The surface this antibody covers lies on the GGDEF domain of GdpP, a cyclic-di-AMP phosphodiesterase from Geobacillus thermodenitrificans. It takes in the end of a helix, where leucines sit among charged side chains, along with the loop that follows and a neighboring acidic patch. Every structure and outcome here was computed, and none has been checked by experiment.

Target sequence: ERLVLAIIFLDNYDEITQGMDDQAKSQMNSLVTSVLNRWANDYGIFLKRTSSDRFIAVLNEHILTQLEKSKFSILDEVREQTAKHQAQITLSIGIGAGVSSLPELGTLAQSSLDLALGRGGDQVAIKQG

Starting antibody Fv: VH: QVQLQESGPGLVKPSETLSLTCTVSGFSVSKANWHWVRQAPGKGLEWLGVILKNRKTIYNTPFTSRLTISVDTSKNQFSLKLSSVTAADTAVYYCARIDDSILDHWGQGTLVTVSS VL: EIVLTQSPDFQSVTPKEKVTITCRASQSVGDYLHWYQQKPDQSPKLLIKHATTLQSGIPSRFSGSGSGTDFTLTINSLEAEDAATYYCQQFYDLPLTFGQGTKLEIK

In silico complex, binder last:
């Protein structure tokens, strides 16, 4: 099975956390990470936070099909969970698929993220190689 | 109430750099992705590029070697520089905000003429 | 690059008539197709978003239809103030592109 690479970006992380003290930031970080880790575990996705506003996810084409059928409900889940803490965070996800080269997957995922962000964020874009 | 306004010299000499600034009011420049679009006199609209919230820039292919878009958060502005201009770069230049793939807020536009 | 081809380039029309403008994409753009009106010396104004959704404040005589590659803007009963140039725009993929424009004049 071919790998699929996703880059997950927190659209408004800097804006939301700018006015927070360190404890509030830590609580927000823990909340977002917890929601994404639960989602990743439920689907069998490898997830790693790579910076304050970014995660990388590794999955396969079968899992991608499942995410497409659910219309990427993780975007709604993060928005709803963070809104309960008066800090509505939205996600943009860029997905690269359809090639066996890891560097090419990375290029496709980044290009897809650029498109999702360019369109205004709060959405997923997918490019097949 | 989000407002965008372009400013800069209306006349630029050939081979020099065209430099424009878009001042954003009623909204933080750091919270959105910002686009530049131009329109030569009597012609259609041409997308130039965007600066993303993550500060990456994406330029339309004909402009990749000449175009620079940047953000100044302290002044709540973003800017365009287009180097090595010719008469073909004479146009009205618009700054714009995008939402959900739609250019929903536009500046009023500023004419830049490239002439000796 | 996705090319948007509008038809017609120019049309001279009588008030109260129905006007149809088409936009054809070189590949599917789903519903990432939007329509703008531009009057002389003004910036473009959004009319229709996502192929069919009328923007708030736009008169109901404007409507949009289509999906994928073939899209239509309709003005059901043309008024004098509708004299303008109309553009379609896609952002299904980079780069963002516009159609070449359709200029409407009133007879």
């Amino acid at each position: 099975e071919r790998l699929v690479l996703a880059i997950i970006f927190l659209d408004n992380y800097d804006e939301i956390t700018q006015g927070m003290d360190d404890q509030a930031k830590s609580q927000m970080n823990s909340l977002v990470t917890s929601v994404l880790n639960r989602w990743a575990n439920d689907y069998g996705i490898f997830l790693k936070r790579t910076s304050s506003d970014r995660f990388i996810a590794v999955l396969n084409e079968h899992i991608l099909t499942q995410l497409e059928k659910s219309k990427f409900s993780i975007l709604d889940e993060v928005r709803e969970q963070t809104a309960k803490h008066q800090a509505q965070i939205t996600l943009s996800i860029g997905i690269g698929a359809g090639v066996s080269s890891l560097p090419e997957l990375g290029t496709l995922a980044q290009s897809s993220l650029d498109l999702a962000l360019g369109r205004g964020g709060d959405q997923v874009a997918i490019k097949q190689g | 109430q989000v407002q965008l306004q372009e400013s800069g010299p209306g006349l630029v000499k050939p081979s020099e750099t065209l430099s424009l600034t878009c001042t954003v009011s009623g909204f933080s420049v750091s919270k959105a992705n910002w686009h530049w679009v131009r329109q030569a006199p009597g012609k259609g609209l041409e997308w130039l590029g965007v600066i993303l919230k993550n500060r990456k820039t994406i330029y339309n292919t004909p402009f990749t070697s000449r175009l620079t878009i940047s953000v100044d958060t302290s002044k709540n502005q973003f800017s365009l520089k287009l180097s090595s201009v010719t008469a073909a770069d004479t146009a009205v230049y618009y700054c714009a905000r995008i939402d959900d793939s739609i250019l929903d807020h536009w500046g009023q536009g500023t004419l830049v003429t490239v002439s000796s | 690059e996705i090319v948007l081809t509008q038809s017609p380039d120019f049309q001279s029309v009588t008030p109260k008539e129905k006007v149809t403008i088409t936009c054809r994409a070189s590949q599917s753009v789903g519903d990432y197709l939007h329509w703008y009106q531009q009057k002389p010396d003004q910036s473009p104004k959004l009319l229709i978003k996502h192929a069919t959704t009328l923007q708030s404040g736009i008169p109901s005589r404007f409507s949009g239809s289509g999906s994928g590659t073939d899209f239509t803007l309709t003005i059901n009963s043309l008024e004098a103030e509708d004299a303008a140039t109309y553009y379609c725009q896609q952002f299904y993929d980079l780069p963002l592109t516009f159609g070449q424009g359709t200029k409407l004049e009133i007879k």

Binder residues carry H: for the heavy chain or L: for the light chain, and target residues have no prefix. Numbering runs sequentially along each chain.

In the starting model, H:I98, H:D100, H:S101, L:Y32, L:F91 and L:Y92 surrounded R119. H:L52 and L:L94 rested against L117 and L115 respectively, while salt bridges joined H:K56 to D114 and L:D93 to K127. Each trial made substitutions in the parent, meaning the best design up to that point, and they were carried forward only where a new parent is announced.

## Trial 1: Heavy-chain charges

For H:K56A + H:I98Q + H:D100S, predicted affinity fell far below the parent's. H:K56 had paired with D114, H:I98 had lain against R119, and H:D100 had bonded to that arginine backbone to backbone. Alanine cannot form a salt bridge, which may have contributed, but the variant could not be placed reliably on the target, so its contacts are unknown.

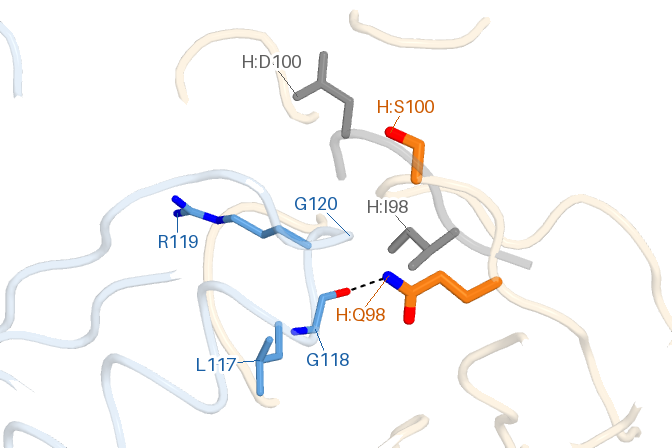
H:I98Q and H:D100S near L117, G118, R119 and G120, with old side chains gray, new ones orange and target residues blue. The close-ups each come from a single predicted structure, whose polar contacts are dashed; the description keeps to bonds found in a majority of the models.

## Trial 2: Proline in CDR-H1

H:S28P appeared detrimental to predicted binding. Neither residue held a contact with the target, yet H:K56 and H:I58 lost their close fit against D114, and L:L94 left L115, while H:S30 gained a hydrogen bond to E15. Proline restricts the backbone and may have shifted how the binder sat.

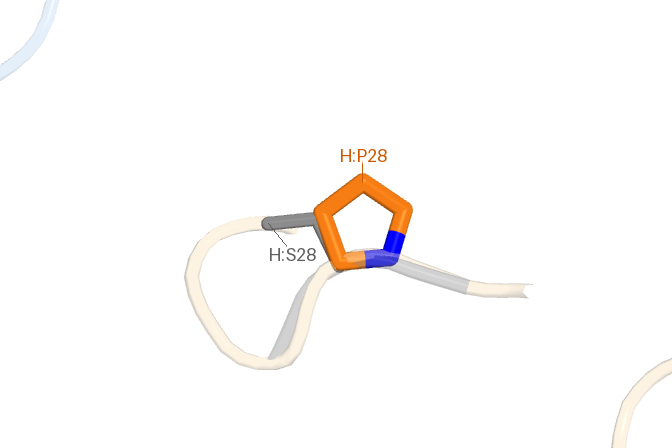
H:S28P, with the old binder overlaid on the new pose and no target residue close enough to draw.

## Trial 3: Valine in CDR-L3

Benchmarked against the parent, L:D93V ranked lower for predicted binding. The aspartate's salt bridge to K127 gave way to a glancing touch on L115, and L:L94 lost its own hold on that leucine. A new salt bridge from H:K31 to E15 apparently could not make up for leaving K127 without its acidic partner.

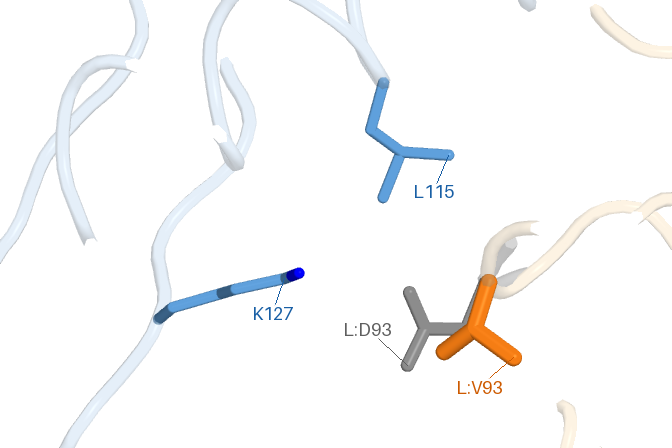
L:D93V beside L115 and K127.

## Trial 4: Aromatics in and out

The modelled interface after H:N33W + H:K53T + L:F91D was plausibly far less stable. H:N33 had hydrogen-bonded to the L117 backbone, H:K53 had grazed D11, and L:F91 had covered L115, G118 and R119. No trustworthy arrangement emerged for the variant. Crowding by tryptophan is a reasonable suspect, though these substitutions were not separated.

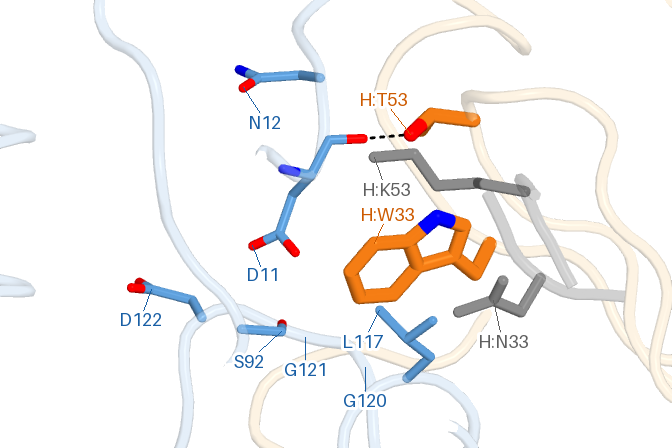
H:N33W and H:K53T among target residues including D11, N12, L117 and G120.

## Trial 5: A leucine isomer

Introducing L:L94I brought no real shift in predicted binding. Isoleucine leaned on L115 as leucine had, and elsewhere H:K53 picked up a salt bridge to E15. The hydrophobic contact seemed indifferent to where the side chain branched.

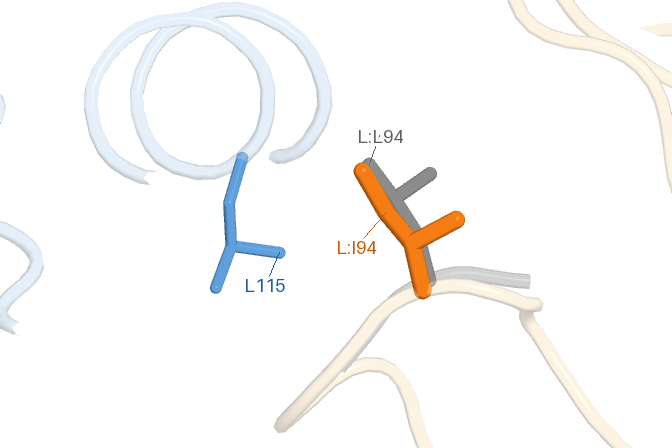
L:L94I next to L115.

## Trial 6: Both CDR3 loops

With H:I102T + L:Y92H + L:L94F, predicted affinity rose, and this variant became the parent. L:H92 kept the backbone hydrogen bond to R119, L:F94 took over the L115 contact, and H:T102, like the isoleucine before it, made no lasting contact. The broader phenylalanine may cover L115 better, but the unchanged partners do not reveal which substitution mattered.

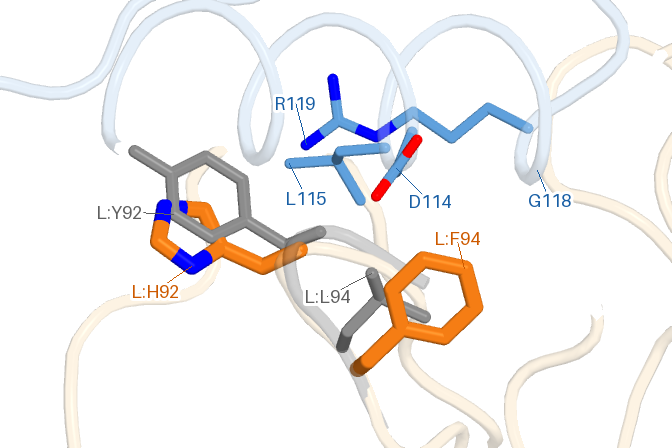
L:L94F and L:Y92H with D114, L115, G118 and R119.

## Trial 7: Across the light chain

L:G30S + L:F94L + L:L96V appeared slightly detrimental to computed binding. Positions L:30 and L:96 had no consistent target partner before or after, while the restored leucine touched both D114 and L115. The dip fit a modest preference for a ring at L:94, although indirect effects of the other substitutions remained possible.

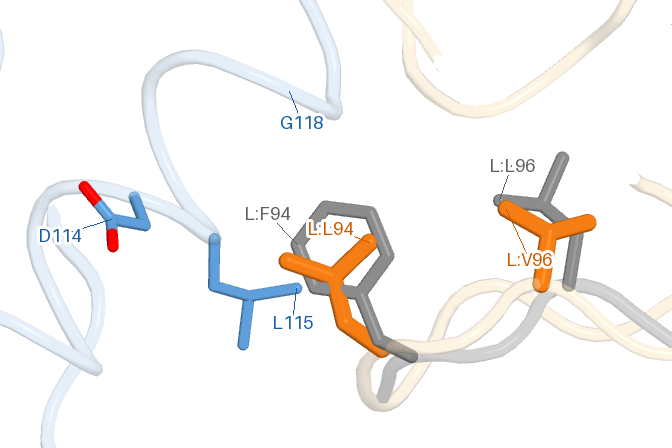
L:F94L and L:L96V near D114, L115 and G118.

## Trial 8: Moving an amide

Against the parent, H:N54T + H:I98Q + L:H92Y ranked lower for predicted binding. H:T54 reached F9 where asparagine had only brushed L117, and L:Y92 kept the backbone bond to R119. H:Q98 traded contact with R119 for a hydrogen bond to the G118 backbone, while H:D100 and H:S101 both let go of R119. That loosening of CDR-H3 may explain the decline.

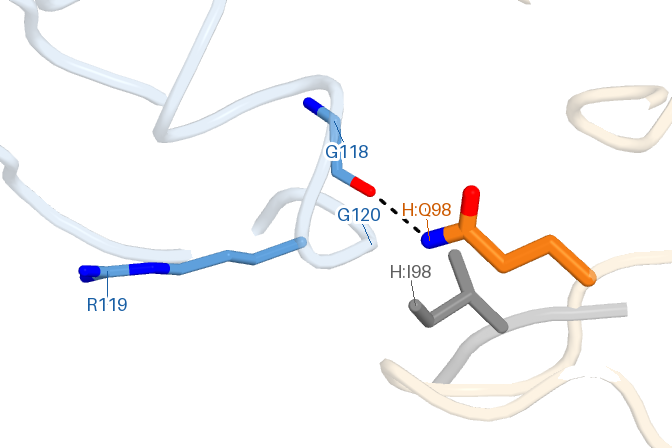
H:I98Q alongside G118, R119 and G120.

## Trial 9: Histidine, serine and valine

After H:K53H + H:I98S + L:D93V, the modelled interface was plausibly less stable. H:H53 turned a faint contact with D11 into a hydrogen bond to its backbone. However, the small H:S98 left R119 and only skimmed G118, and H:D100 and L:F91 also lost contacts with the arginine. L:V93 again gave up the K127 salt bridge, a substitution already unfavorable alone.

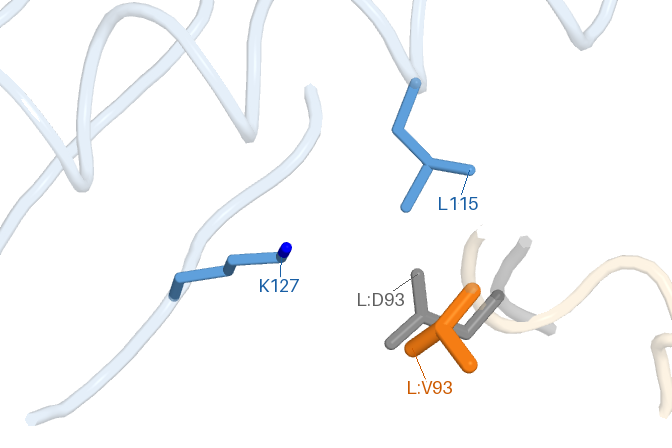
L:D93V with L115 and K127.

## Trial 10: A set of glutamates

Introducing H:K31E + H:D100E + L:F91E left predicted binding about where it was. H:E31 drew back from the like-charged E15. H:E100 and L:E91 preserved their backbone bonds to R119, although L:E91 no longer covered L115 or G118 and H:S101 released the arginine. Extra negative charge near R119 may have compensated, as may new contacts from H:D99 to G120 and L:F94 to D114.

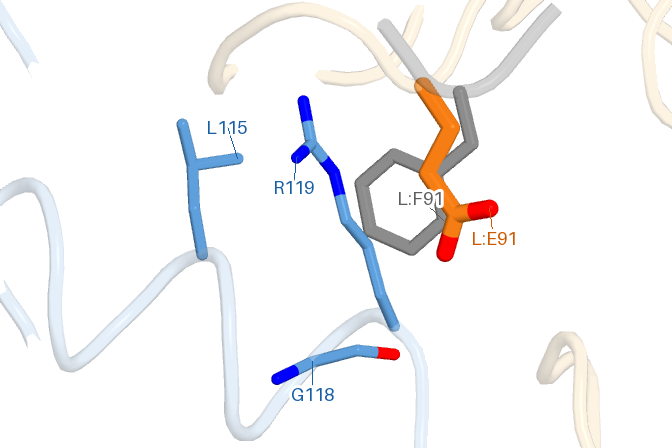
L:F91E beside L115, G118 and R119.

## Trial 11: Hydrophobic exchanges

For H:I58L + L:H92F + L:F94L, predicted affinity slipped slightly. The positions kept their respective partners, D114, R119 and L115, and new hydrogen bonds even linked H:S30 to E15 and H:H35 to the G118 backbone. The contacts do not explain the dip, but it echoed trial 7, which also removed the ring at L:94.

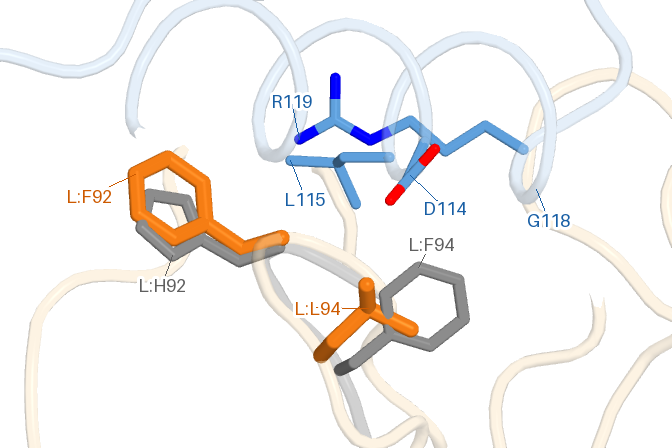
L:H92F and L:F94L near D114, L115, G118 and R119.

## Trial 12: CDR-H2 and CDR-L1

H:L52Q + H:N54Y + L:Y32D appeared to harm predicted binding. H:Q52 exchanged a hydrophobic contact with L117 for a bond to the D114 backbone, while H:Y54 spread over F9 and L117 and bonded to the D11 backbone. L:D32 formed a salt bridge with R119, but the tyrosine's ring contact and the L:H92 backbone bond disappeared. Enclosing the arginine may matter more than pairing its charge.

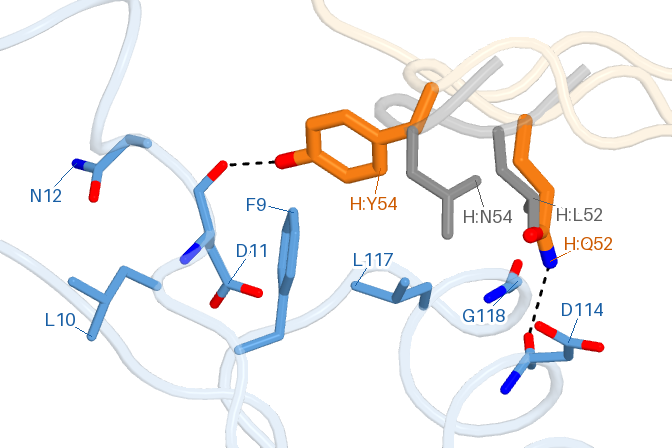
H:N54Y and H:L52Q among target residues including F9, D11, D114 and L117.

## Trial 13: Lysine in CDR-H1

Compared with the parent, H:S30K ranked slightly higher for predicted binding and became the new parent. Serine had lacked a regular partner, whereas the longer lysine hydrogen-bonded to Q18, and L:F94 also settled against D114. The added reach at the edge of the site probably supplied the small gain.

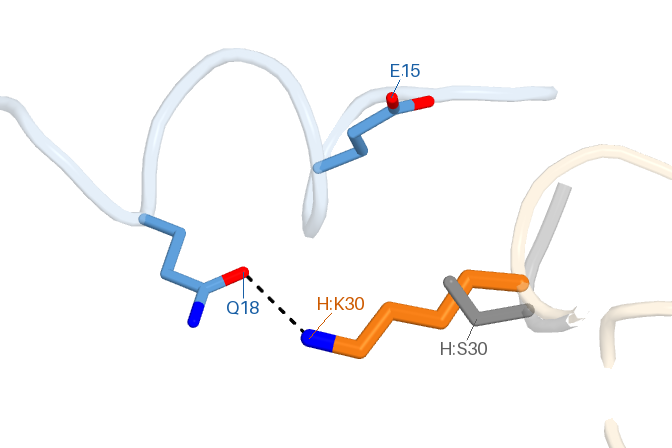
H:S30K near E15 and Q18.

## Trial 14: The heavy-chain rim

The modelled interface after H:S28P + H:K30S + H:R55K was plausibly as stable as before. The Q18 bond and a faint touch of H:S28 on E15 vanished, and position H:55 remained unengaged. H:L52 and H:I58 lost contacts with the helix, while H:N33 gained a bond to the G118 backbone. Proline's cost in trial 2 thus seemed to depend on context.

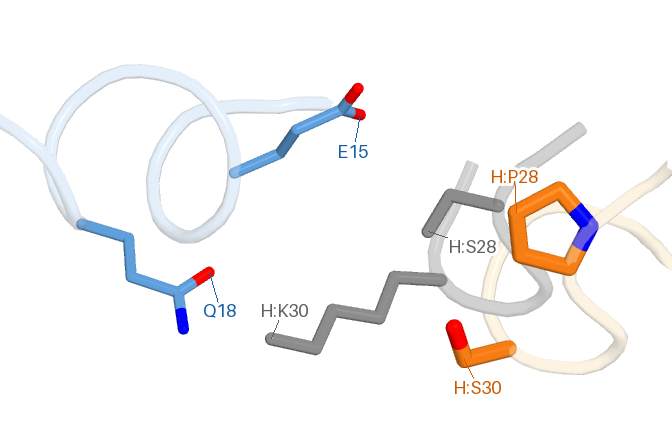
H:K30S and H:S28P with E15 and Q18.

## Trial 15: An acid in CDR-H3

Introducing H:I98E produced no clear change in predicted binding. Glutamate lay along R119 as isoleucine had, without forming a salt bridge. Elsewhere, H:N33 bonded to G118 while some contacts with E15 and D114 lapsed. Touching the arginine may have counted for more here than charge did.

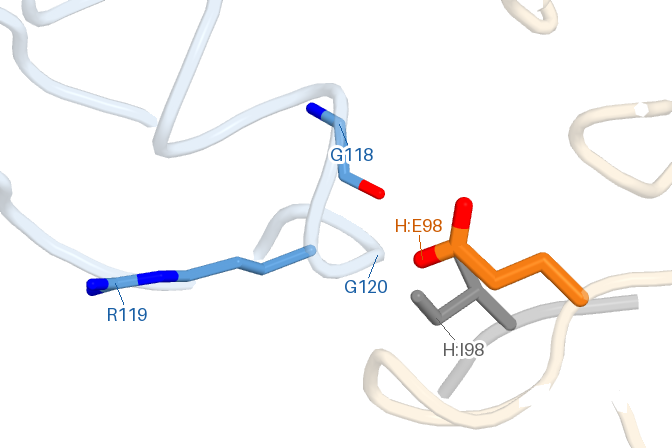
H:I98E beside G118, R119 and G120.

## Trial 16: A larger ring

For L:H92W, predicted affinity stayed level with the parent's. Tryptophan kept the bond to R119, which uses the binder's backbone and so probably asks little of the side chain. Other contacts were reshuffled: H:K53 reached D11 and N12 and H:N33 reached G118, while H:I98 left R119 and H:L52 and H:I58 left D114.

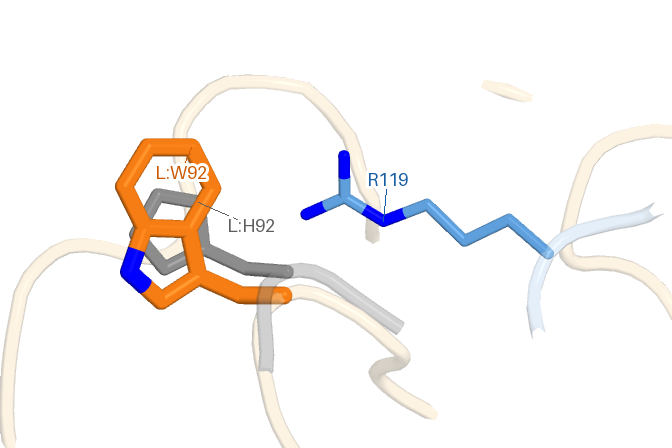
L:H92W next to R119.

## Trial 17: Redistributing charge

H:S28V + H:K31N + L:H92E appeared inconsequential for predicted binding. H:V28 lost serine's slight touch on E15, and H:N31 replaced a salt bridge to that glutamate with a hydrogen bond. L:E92 added a salt bridge to R119 on top of its backbone bond, so one ion pair may have offset the other.

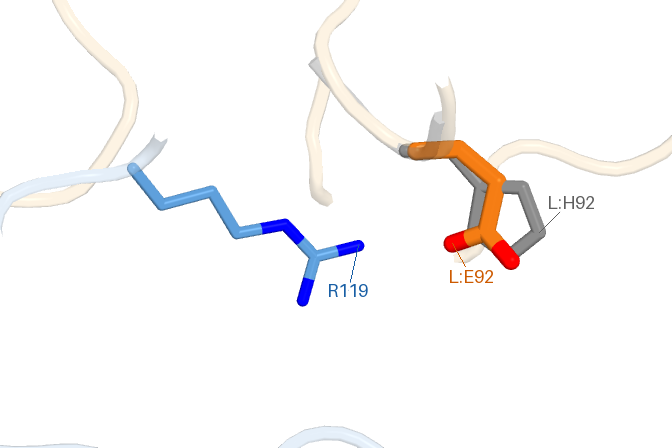
L:H92E alongside R119.

## Trial 18: Arginine to lysine

Set against the parent, H:R55K ranked about equally for predicted binding. Neither side chain engaged the target, and the positive charge was conserved. H:K31 sat less snugly against E15, and H:L52 and H:I58 eased away from D114, suggesting that those contacts contributed little.

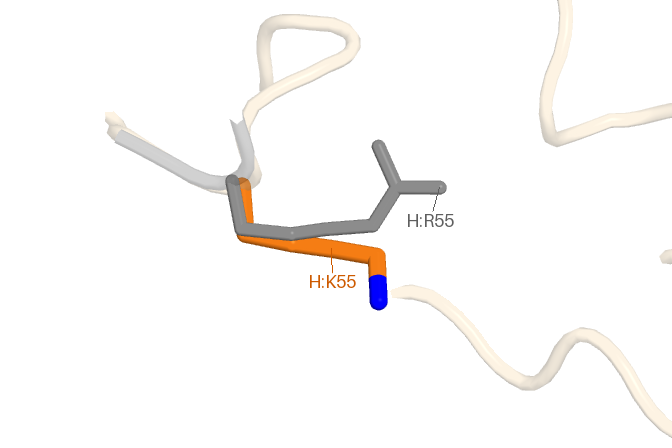
H:R55K, with no target residue near enough to show.

## Trial 19: Hydroxyl side chains

The modelled interface after H:K30S + H:I98T + H:D99Y was plausibly more stable, and the variant replaced the parent. H:T98, branched like isoleucine but more polar, stayed against R119. H:Y99 found no regular partner where aspartate had grazed R119, and H:S30 gave up Q18. H:N33 gained the G118 bond as H:L52 and H:I58 left the helix, but trial 14 showed that pattern without benefit, so the contacts leave this gain unexplained.

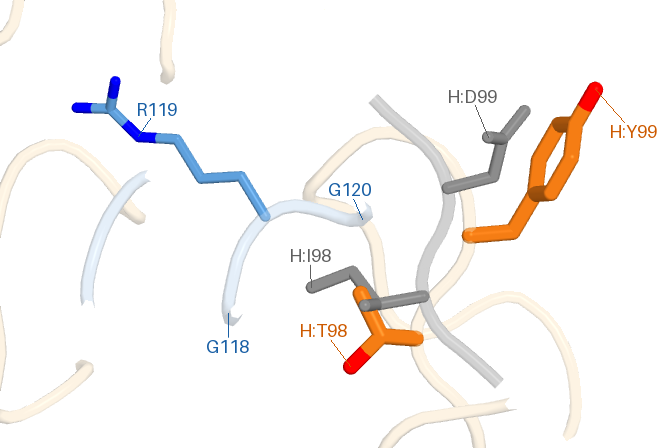
H:I98T and H:D99Y near G118, R119 and G120.

## What the target wants

The best design came from trial 19 and ranked far above the start for predicted binding, with a confidently modelled interface. It carried H:I98T + H:D99Y + H:I102T + L:Y92H + L:L94F.

Final sequence: VH: QVQLQESGPGLVKPSETLSLTCTVSGFSVSKANWHWVRQAPGKGLEWLGVILKNRKTIYNTPFTSRLTISVDTSKNQFSLKLSSVTAADTAVYYCARTYDSTLDHWGQGTLVTVSS VL: EIVLTQSPDFQSVTPKEKVTITCRASQSVGDYLHWYQQKPDQSPKLLIKHATTLQSGIPSRFSGSGSGTDFTLTINSLEAEDAATYYCQQFHDFPLTFGQGTKLEIK

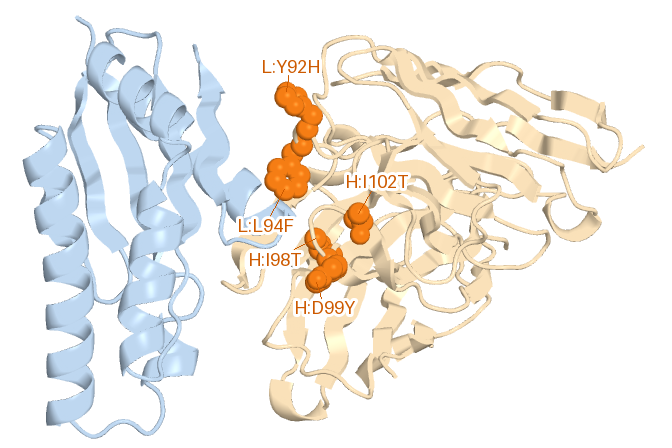
The final complex, with the target pale blue, the binder pale orange and side chains that differ from the start as orange spheres.

The predictions favor a binder that wraps R119, with aromatics at L:32 and L:91, a compact branched residue such as threonine at H:98, and backbone hydrogen bonds from H:101, L:91 and L:92. Position L:92 accepted varied side chains, and L:91 tolerated glutamate in one combination. Around that core, they favor an acid at L:93 for K127 and a hydrophobe, probably best phenylalanine, at L:94 for L115. The best design also kept H:K56 opposite D114 and the small, polar H:N33 against the L117 and G118 backbone, though neither was tested alone. Contacts with E15 and Q18 looked more negotiable.

The predictions argue against removing the K127 salt bridge and, less certainly because the substitutions came in groups, against alanine at H:56, tryptophan at H:33, aspartate at L:32, and glutamine or serine at H:98. Extra hydrogen bonds at the rim did not rescue variants that disturbed these core positions.